Fitting a nanobody to a mixed polar and nonpolar surface

The site on this target, a DUF6482 family protein from Pseudomonas aeruginosa, poses a problem of mixed chemistry. Its strands carry leucine, valine and isoleucine close to glutamate and arginine. A binder has to cover the nonpolar side chains without cutting the charged ones off from water and leaving them unpaired.

Target sequence: MNMQDLAGRVQAGHIDALHLVSLEGGIYVLEAQMGGRAYPVEDDLGQPVSLRSVEHARQVLRGLDRVPVSLVS

Starting nanobody (VHH): QVQLQESGGGLVQAGGSLRLSCAASGYISEILFTGWYRQAPGKEREFVAAIYSGGSTLYADSVKGRFTISRDNAKNTVYLQMNSLKPEDTAVYYCAARLVLPRGGPYWGQGTQVTVSS

Predicted starting complex, target first:
Amino acid sequence: MNMQDLAGRVQAGHIDALHLVSLEGGIYVLEAQMGGRAYPVEDDLGQPVSLRSVEHARQVLRGLDRVPVSLVS
Amino acid sequence: QVQLQESGGGLVQAGGSLRLSCAASGYISEILFTGWYRQAPGKEREFVAAIYSGGSTLYADSVKGRFTISRDNAKNTVYLQMNSLKPEDTAVYYCAARLVLPRGGPYWGQGTQVTVSS
């Protein structure tokens, strides 16, 4: 799902959690937990959104405070 | 547990190509993504590429345009096609898988050596 779809699903209460997954080397990806499944959060080109740090992720996720965010390594 | 077996490593001249394979067994329906990592002597392990169960791919900037990750679902095998190889690509390449919770991961293969001579 892309970031816009994610935001809409968060507001609708469909997202159980967000996982920030470390790929090592300062690369992180986001996964949305929905209906017992994990979905990669993607950009408009369909590529997984990649993040440089936990702080970068916090900035990107501003406004999605309704959902718990966990760091998963 | 999921088990991963890498193959396809070897010695190749700069500018050459290799294809790495990662064959998966056990809990394969639970794999969320499969990735390739590499570790050169004296360096930290670094991310190379990943493919998600839905088909989405991600590449490190250093390999974009040269490496391609793909999957054959019938064989439960993930491939890394490495083109235009450089001496800097010399490393042990590891396959890793992350499963859906609760098993999670990561689960690692044993690694395969890739050596690119100038």

All structures and binding effects here are computed, not measured, and may be mistaken. Each step edits the baseline, the best design so far. Numbering is sequential along each chain, not by an antibody scheme. Target residues are marked as such, and all others are the binder's.

Step 1. Y52R replaces a CDR2 tyrosine with arginine. The starting design has no reliable placement on the target, so the contacts of Tyr52 are unknown. After this edit, does the nanobody bind more or less avidly?

Prediction: Less avidly, it seems. The placement stays uncertain, leaving no contacts to explain the decline.

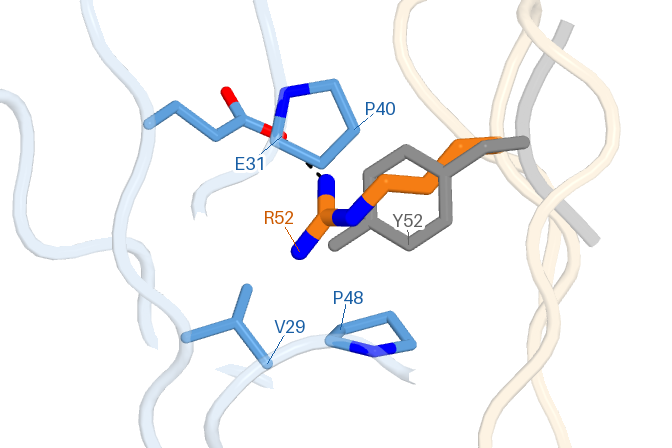
Y52R near target Val29, Glu31, Pro40 and Pro48, with the old side chain gray, the new one orange and target residues blue. These views use one predicted model apiece and draw its polar contacts as dashes; the text goes by what most predictions agree on, which may be fewer bonds.

Step 2. S56M/L58F puts larger, nonpolar side chains at two CDR2 positions whose partners are also unknown. Is this a worse binder than the baseline?

Prediction: Yes, it binds worse. Again no dependable complex emerges to show why, and the starting design remains the baseline.

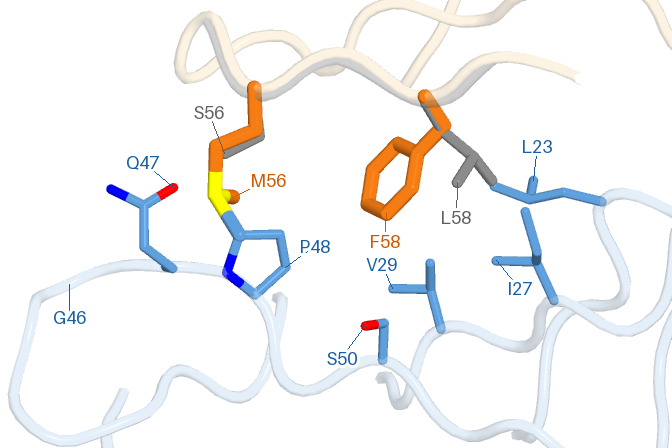
S56M/L58F near target Leu23, Val29 and Pro48, with the old binder laid onto the new pose.

Step 3. T57A/G104S trims Thr57 in CDR2 and gives Gly104 in CDR3 a small side chain. Neither has known contacts. Is this a gain-of-affinity pair?

Prediction: Yes, affinity improves greatly, and this design becomes the baseline. The nanobody now has a well-defined pose, yet Ala57 only grazes target Gln47 and Pro48, and Ser104 has no lasting partner. The benefit may come through loop shape, and neither edit can be credited alone.

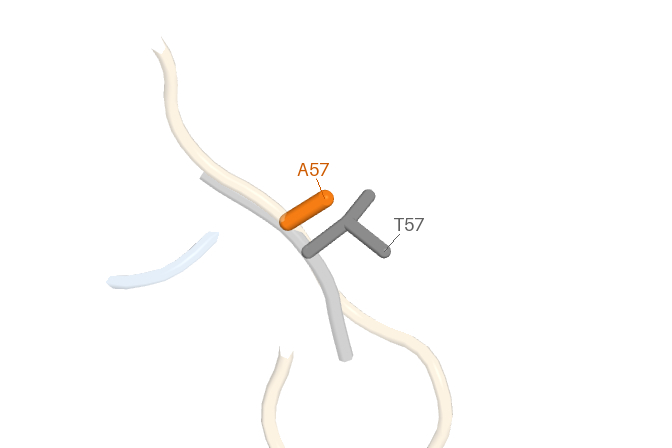
T57A, with no target residue close enough to be drawn.

Step 4. Y52V/A57R/P102T alters Tyr52, which hydrogen-bonds to target Glu31 and lies against target Glu31, Pro40 and Pro48. Ala57 grazes target Gln47 and Pro48, while Pro102 brushes target Gln33 and Gly36. Is binding more or less avid afterward?

Prediction: Far less avid. The pose shifts, with Val52 against target Val21 and Glu31, Arg57 just reaching target Pro48, and Thr102 free of steady contact. Some new contacts form, but salt bridges from Glu30 to target Arg37 and from Arg45 to target Glu24 disappear. Losing the tyrosine may remove an anchor.

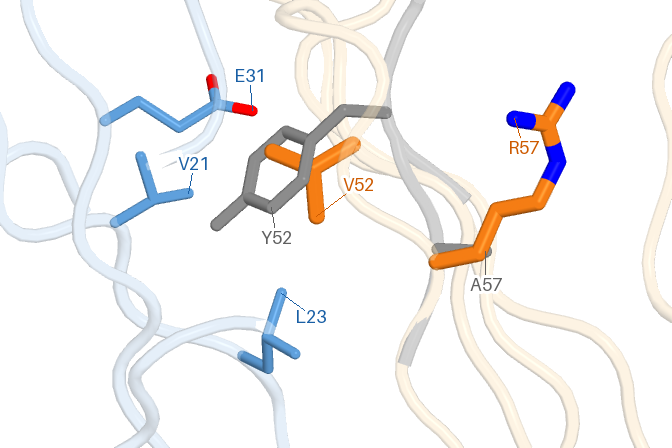
Y52V and A57R near target Val21, Leu23 and Glu31, with the old binder laid onto the new pose.

Step 5. E30S/P102N replaces Glu30 in CDR1, the salt-bridge partner of target Arg37, and Pro102, which brushes target Gln33 and Gly36. Is the result a worse binder than the baseline?

Prediction: Yes, much worse. Neither new residue keeps hold of the target, although Tyr37 gains a hydrogen bond to the backbone of target Leu23. The lost charge pair is a likely cause, and removing proline may also loosen CDR3.

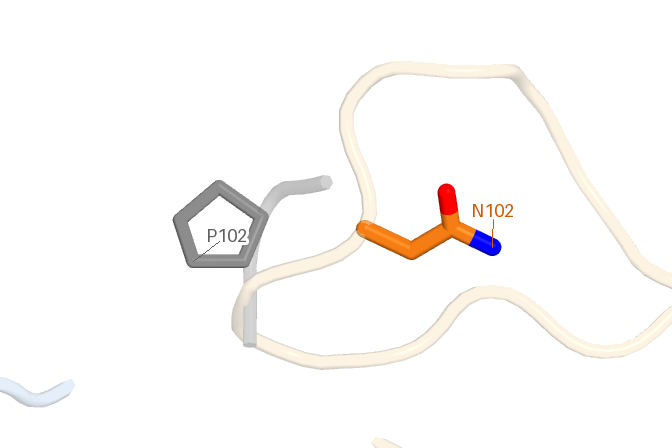
P102N, with the old binder laid onto the new pose and no target residue near enough to draw.

Step 6. E30S/F33Y/L101T changes Glu30, paired with target Arg37; Phe33, resting on target Leu23; and Leu101, skimming target Gly36. Do these edits raise affinity?

Prediction: No, they reduce it sharply. Tyr33 and Thr101 keep the old contacts, but Ser30 has none. Tyr52 lets go of target Glu31, and the Ser56 hydrogen bond moves from target Glu42 to the backbone of target Gly46. Disrupting several polar contacts together probably accounts for the loss.

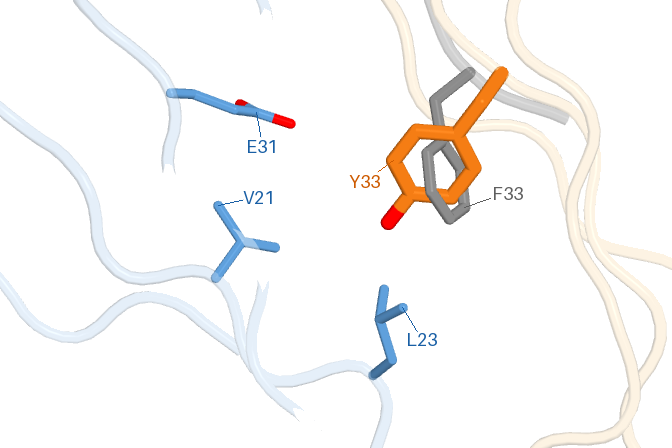
F33Y beside target Val21, Leu23 and Glu31.

Step 7. E30W/Y52R/A57Y replaces the partners of target Arg37 and Glu31, along with the alanine beside target Gln47 and Pro48. Does the nanobody now bind more or less avidly?

Prediction: Far less avidly, with no trustworthy pose. Arginine could in principle pair with target Glu31, but there is no evidence that it does. Lost polar partners and added bulk are both plausible causes.

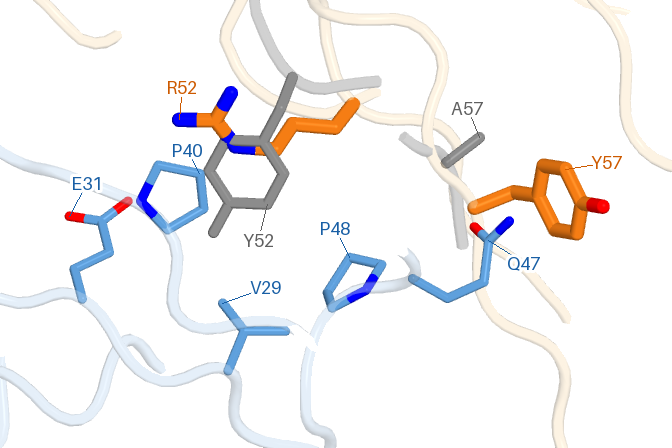
Y52R and A57Y near target Glu31, Pro40, Gln47 and Pro48.

Step 8. Y52A/L58Y removes the ring lying on target Glu31, Pro40 and Pro48, and puts a ring in place of Leu58, which touches target Leu23 and Pro48. Does this bind worse than the baseline?

Prediction: Yes, far worse. The nanobody can no longer be placed reliably. Alanine may leave a gap, while Tyr58 may be too large or polar for its nonpolar neighbors.

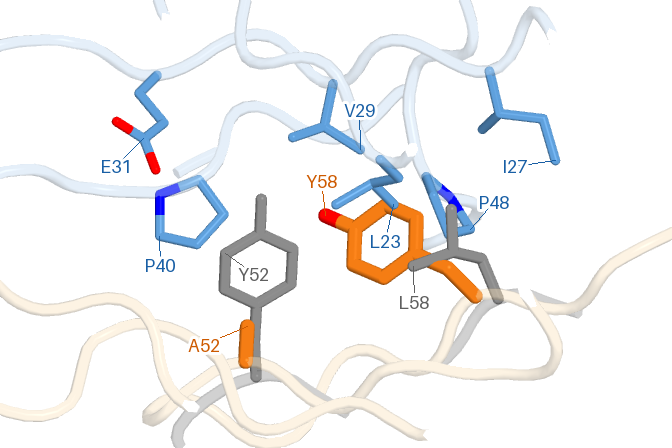
Y52A/L58Y near target Leu23, Glu31, Pro40 and Pro48.

Step 9. Y52F/S56K/V100L takes the hydroxyl from Tyr52, the partner of target Glu31. Ser56 hydrogen-bonds to target Glu42 and touches target Pro48. Val100 rests on target Arg37 and shares a backbone hydrogen bond with target Ala38. Is this a gain-of-affinity combination?

Prediction: No, affinity falls steeply and the pose becomes uncertain. Losing both hydroxyls next to target glutamates could explain this, though the larger side chains at 56 and 100 may contribute.

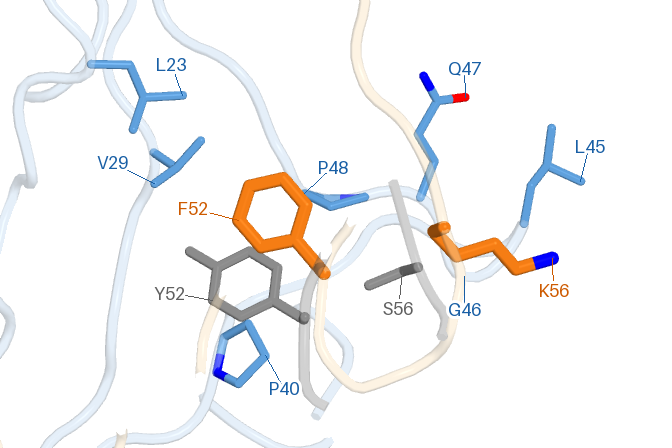
Y52F and S56K near target Val29, Pro40, Gly46 and Pro48.

Step 10. L101I/R103G/G105R changes the branching of Leu101, which skims target Gly36, and swaps Arg103 and Gly105, neither in steady contact with the target. Is binding more or less avid after these edits?

Prediction: More avid, it seems, and all three join the baseline. Ile101 still only skims target Gly36, and the other two remain unengaged, but neighboring Pro102 now settles against that glycine. The edits may together reshape CDR3 so that it sits more closely.

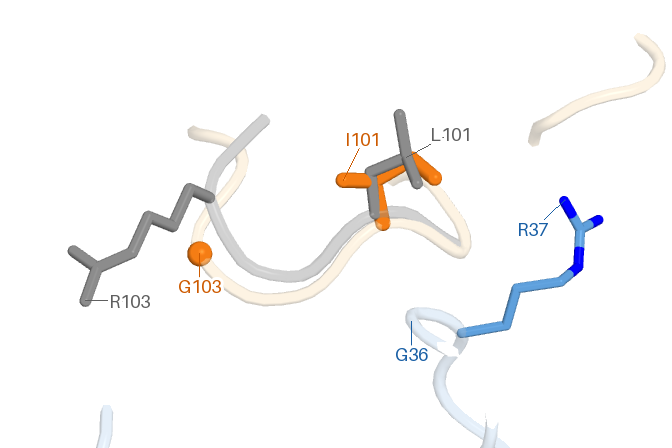
L101I and R103G near target Gly36 and Arg37.

Step 11. F33Y, on its own, adds a hydroxyl to the ring resting on target Leu23. Is this a worse binder than the baseline?

Prediction: Yes, much worse. Tyr33 still meets target Leu23, but Tyr52 loses both its hydrogen bond and its packing with target Glu31. The same loss appears in step 6, and here it traces to one edit. The extra hydroxyl probably crowds or disturbs that neighboring pair.

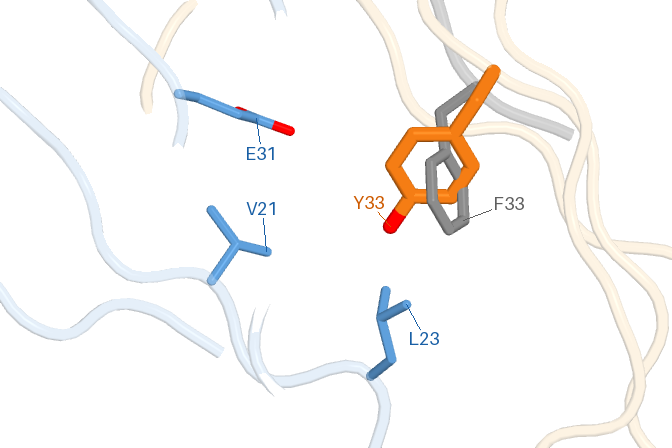
F33Y with target Val21, Leu23 and Glu31.

Step 12. S56A/R98H changes Ser56, hydrogen-bonded to target Glu42, and Arg98 in CDR3, salt-bridged to target Glu31. Does the pair improve affinity?

Prediction: No, it reduces affinity. Both polar links vanish, leaving Ala56 against target Pro48 and His98 just touching target Leu23. Tyr52 also parts from target Glu31. Alanine has no hydroxyl, and histidine is shorter than arginine and mostly neutral, so the two glutamates are probably left poorly matched.

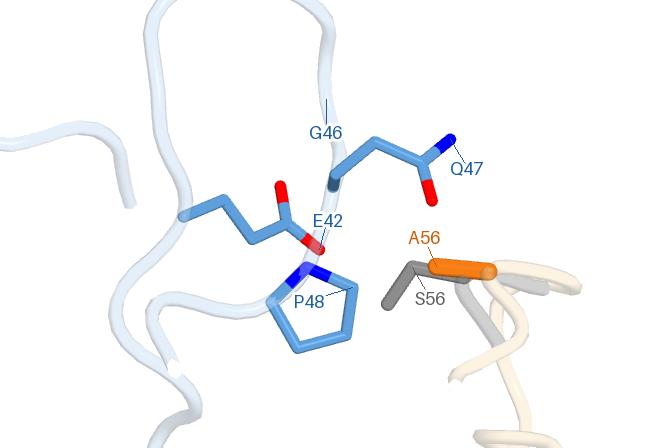
S56A near target Glu42, Gly46, Gln47 and Pro48.

Step 13. S56T/V100F enlarges Ser56, which contacts target Glu42 and Pro48, and Val100, which contacts target Arg37 and Ala38. Does the nanobody bind more or less avidly afterward?

Prediction: Far less avidly. Thr56 stays on target Pro48 but, despite its hydroxyl, misses the hydrogen bond to target Glu42. Phe100 keeps the valine's contacts, while packing is lost between Leu32 and target Ala38 and between Tyr52 and target Glu31. Extra bulk at either position may push neighbors out of place.

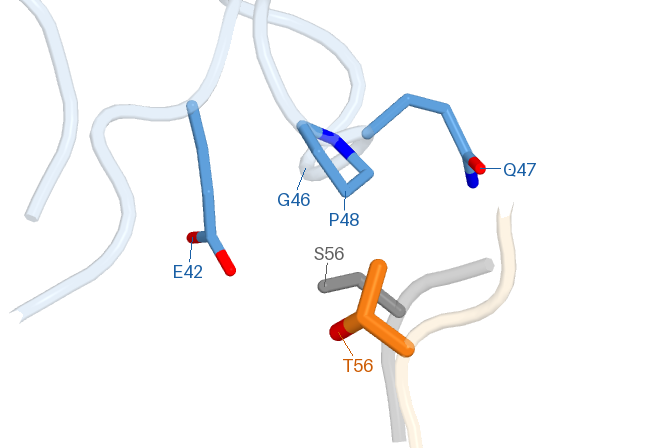
S56T near target Glu42, Gly46, Gln47 and Pro48.

Step 14. E30Y/Y52H/V100L replaces Glu30 and Val100, both in contact with target Arg37, and the tyrosine bonded to target Glu31. Is this design a worse binder than the baseline?

Prediction: Yes, by a wide margin. With no credible pose, the cause is unclear, though a neutral Tyr30 cannot reproduce the salt bridge and His52 has less reach than tyrosine.

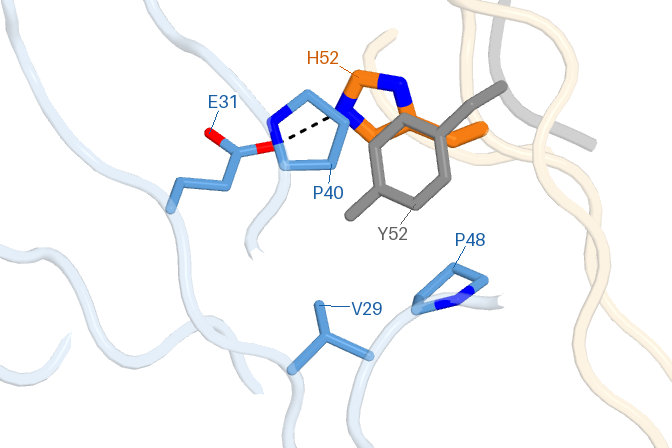
Y52H near target Val29, Glu31, Pro40 and Pro48.

Step 15. S29D adds a negative charge in CDR1, where Ser29 has no lasting contact with the target. Is it a gain-of-affinity substitution?

Prediction: No, affinity is about the same, and the baseline keeps serine. Asp29 finds no partner either, presumably because it faces solvent.

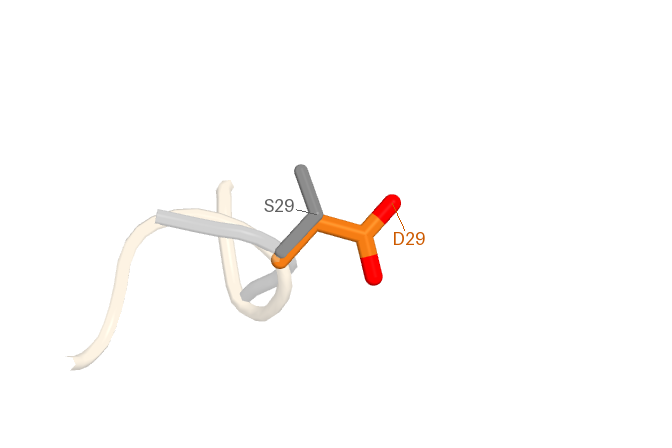
S29D, with no target residue close enough to be drawn.

Step 16. L32F/L58H/P102W introduces three aromatic side chains. Leu32 lies on target Ala38, Leu58 on target Leu23 and Pro48, and Pro102 on target Gln33, Gly36 and Arg37. Is binding more or less avid with these edits?

Prediction: Far less avid, and the complex is no longer well defined. The larger rings may not fit, and histidine may suit a nonpolar patch poorly, but their effects cannot be separated.

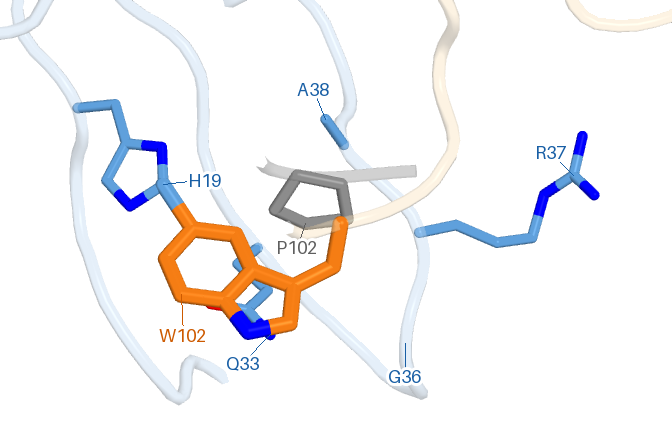
P102W near target His19, Gln33, Gly36, Arg37 and Ala38.

Step 17. F33L exchanges the ring on target Leu23 for a smaller aliphatic side chain. Does this bind worse than the baseline?

Prediction: No, it binds better, and the edit is kept. Leu33 only grazes target Leu23, while the framework residue Tyr37 now lies against it. Since tyrosine at 33 fares much worse than phenylalanine and leucine fares better, a smaller nonpolar residue probably gives its neighbors room to fit.

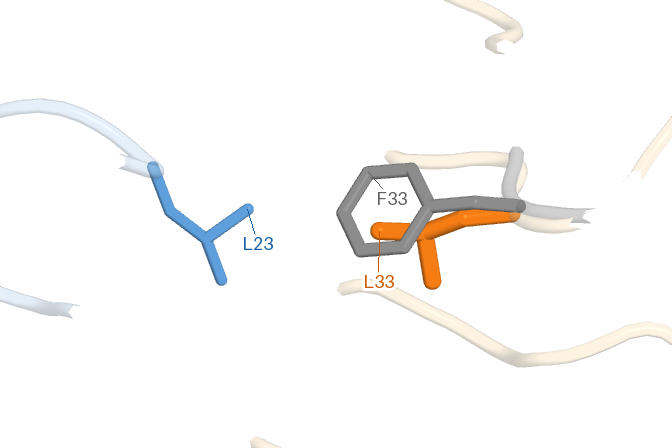
F33L beside target Leu23.

The best design overall carries F33L/T57A/L101I/R103G/G104S/G105R. It has a confidently modelled interface and is predicted to bind far better than the start.

Final sequence: QVQLQESGGGLVQAGGSLRLSCAASGYISEILLTGWYRQAPGKEREFVAAIYSGGSALYADSVKGRFTISRDNAKNTVYLQMNSLKPEDTAVYYCAARLVIPGSRPYWGQGTQVTVSS

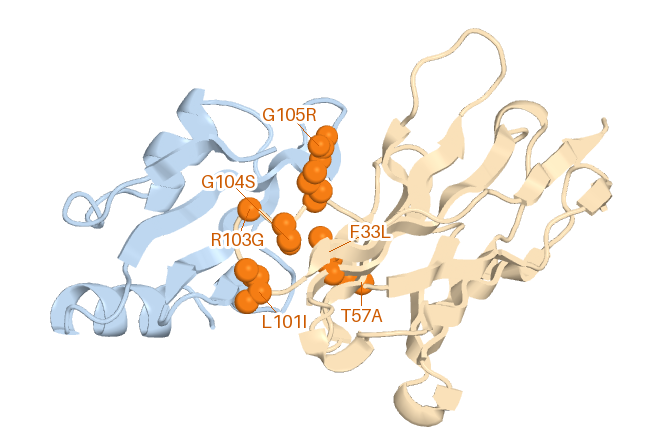
The final complex, with the target pale blue, the binder pale orange and side chains that differ from the start as orange spheres.

For this target, the predictions favor nonpolar cover combined with partners for the charges. Tyr37, Phe47 and Leu58 gather around target Leu23, with Tyr37 also hydrogen-bonding to its backbone and the other two extending to target Ile27 and Val29. Acidic Glu30 and Asp61 pair with target Arg37 and Arg52, while basic Arg45 and Arg98 pair with target Glu24 and Glu31. The framework positions 37, 45, 47 and 61 are never edited, so their roles rest on modelled contacts alone.

Position 52 appears to need tyrosine, which both hydrogen-bonds to target Glu31 and covers target Pro40 and Pro48. Position 56 favors a small serine facing target Glu42. Compact nonpolar residues suit the stretch from target Gly36 to Ala38, where Leu32, Val100 and Pro102 sit. Most of these preferences are inferred from combined edits, whereas the preference for leucine at 33 comes from single ones.

The predictions argue against tyrosine at 33, extra bulk at closely fitted positions, and removing the partners of target Glu31, Arg37 or Glu42. They favor keeping those contacts and adjusting the residues around them, including loop positions that scarcely meet the target.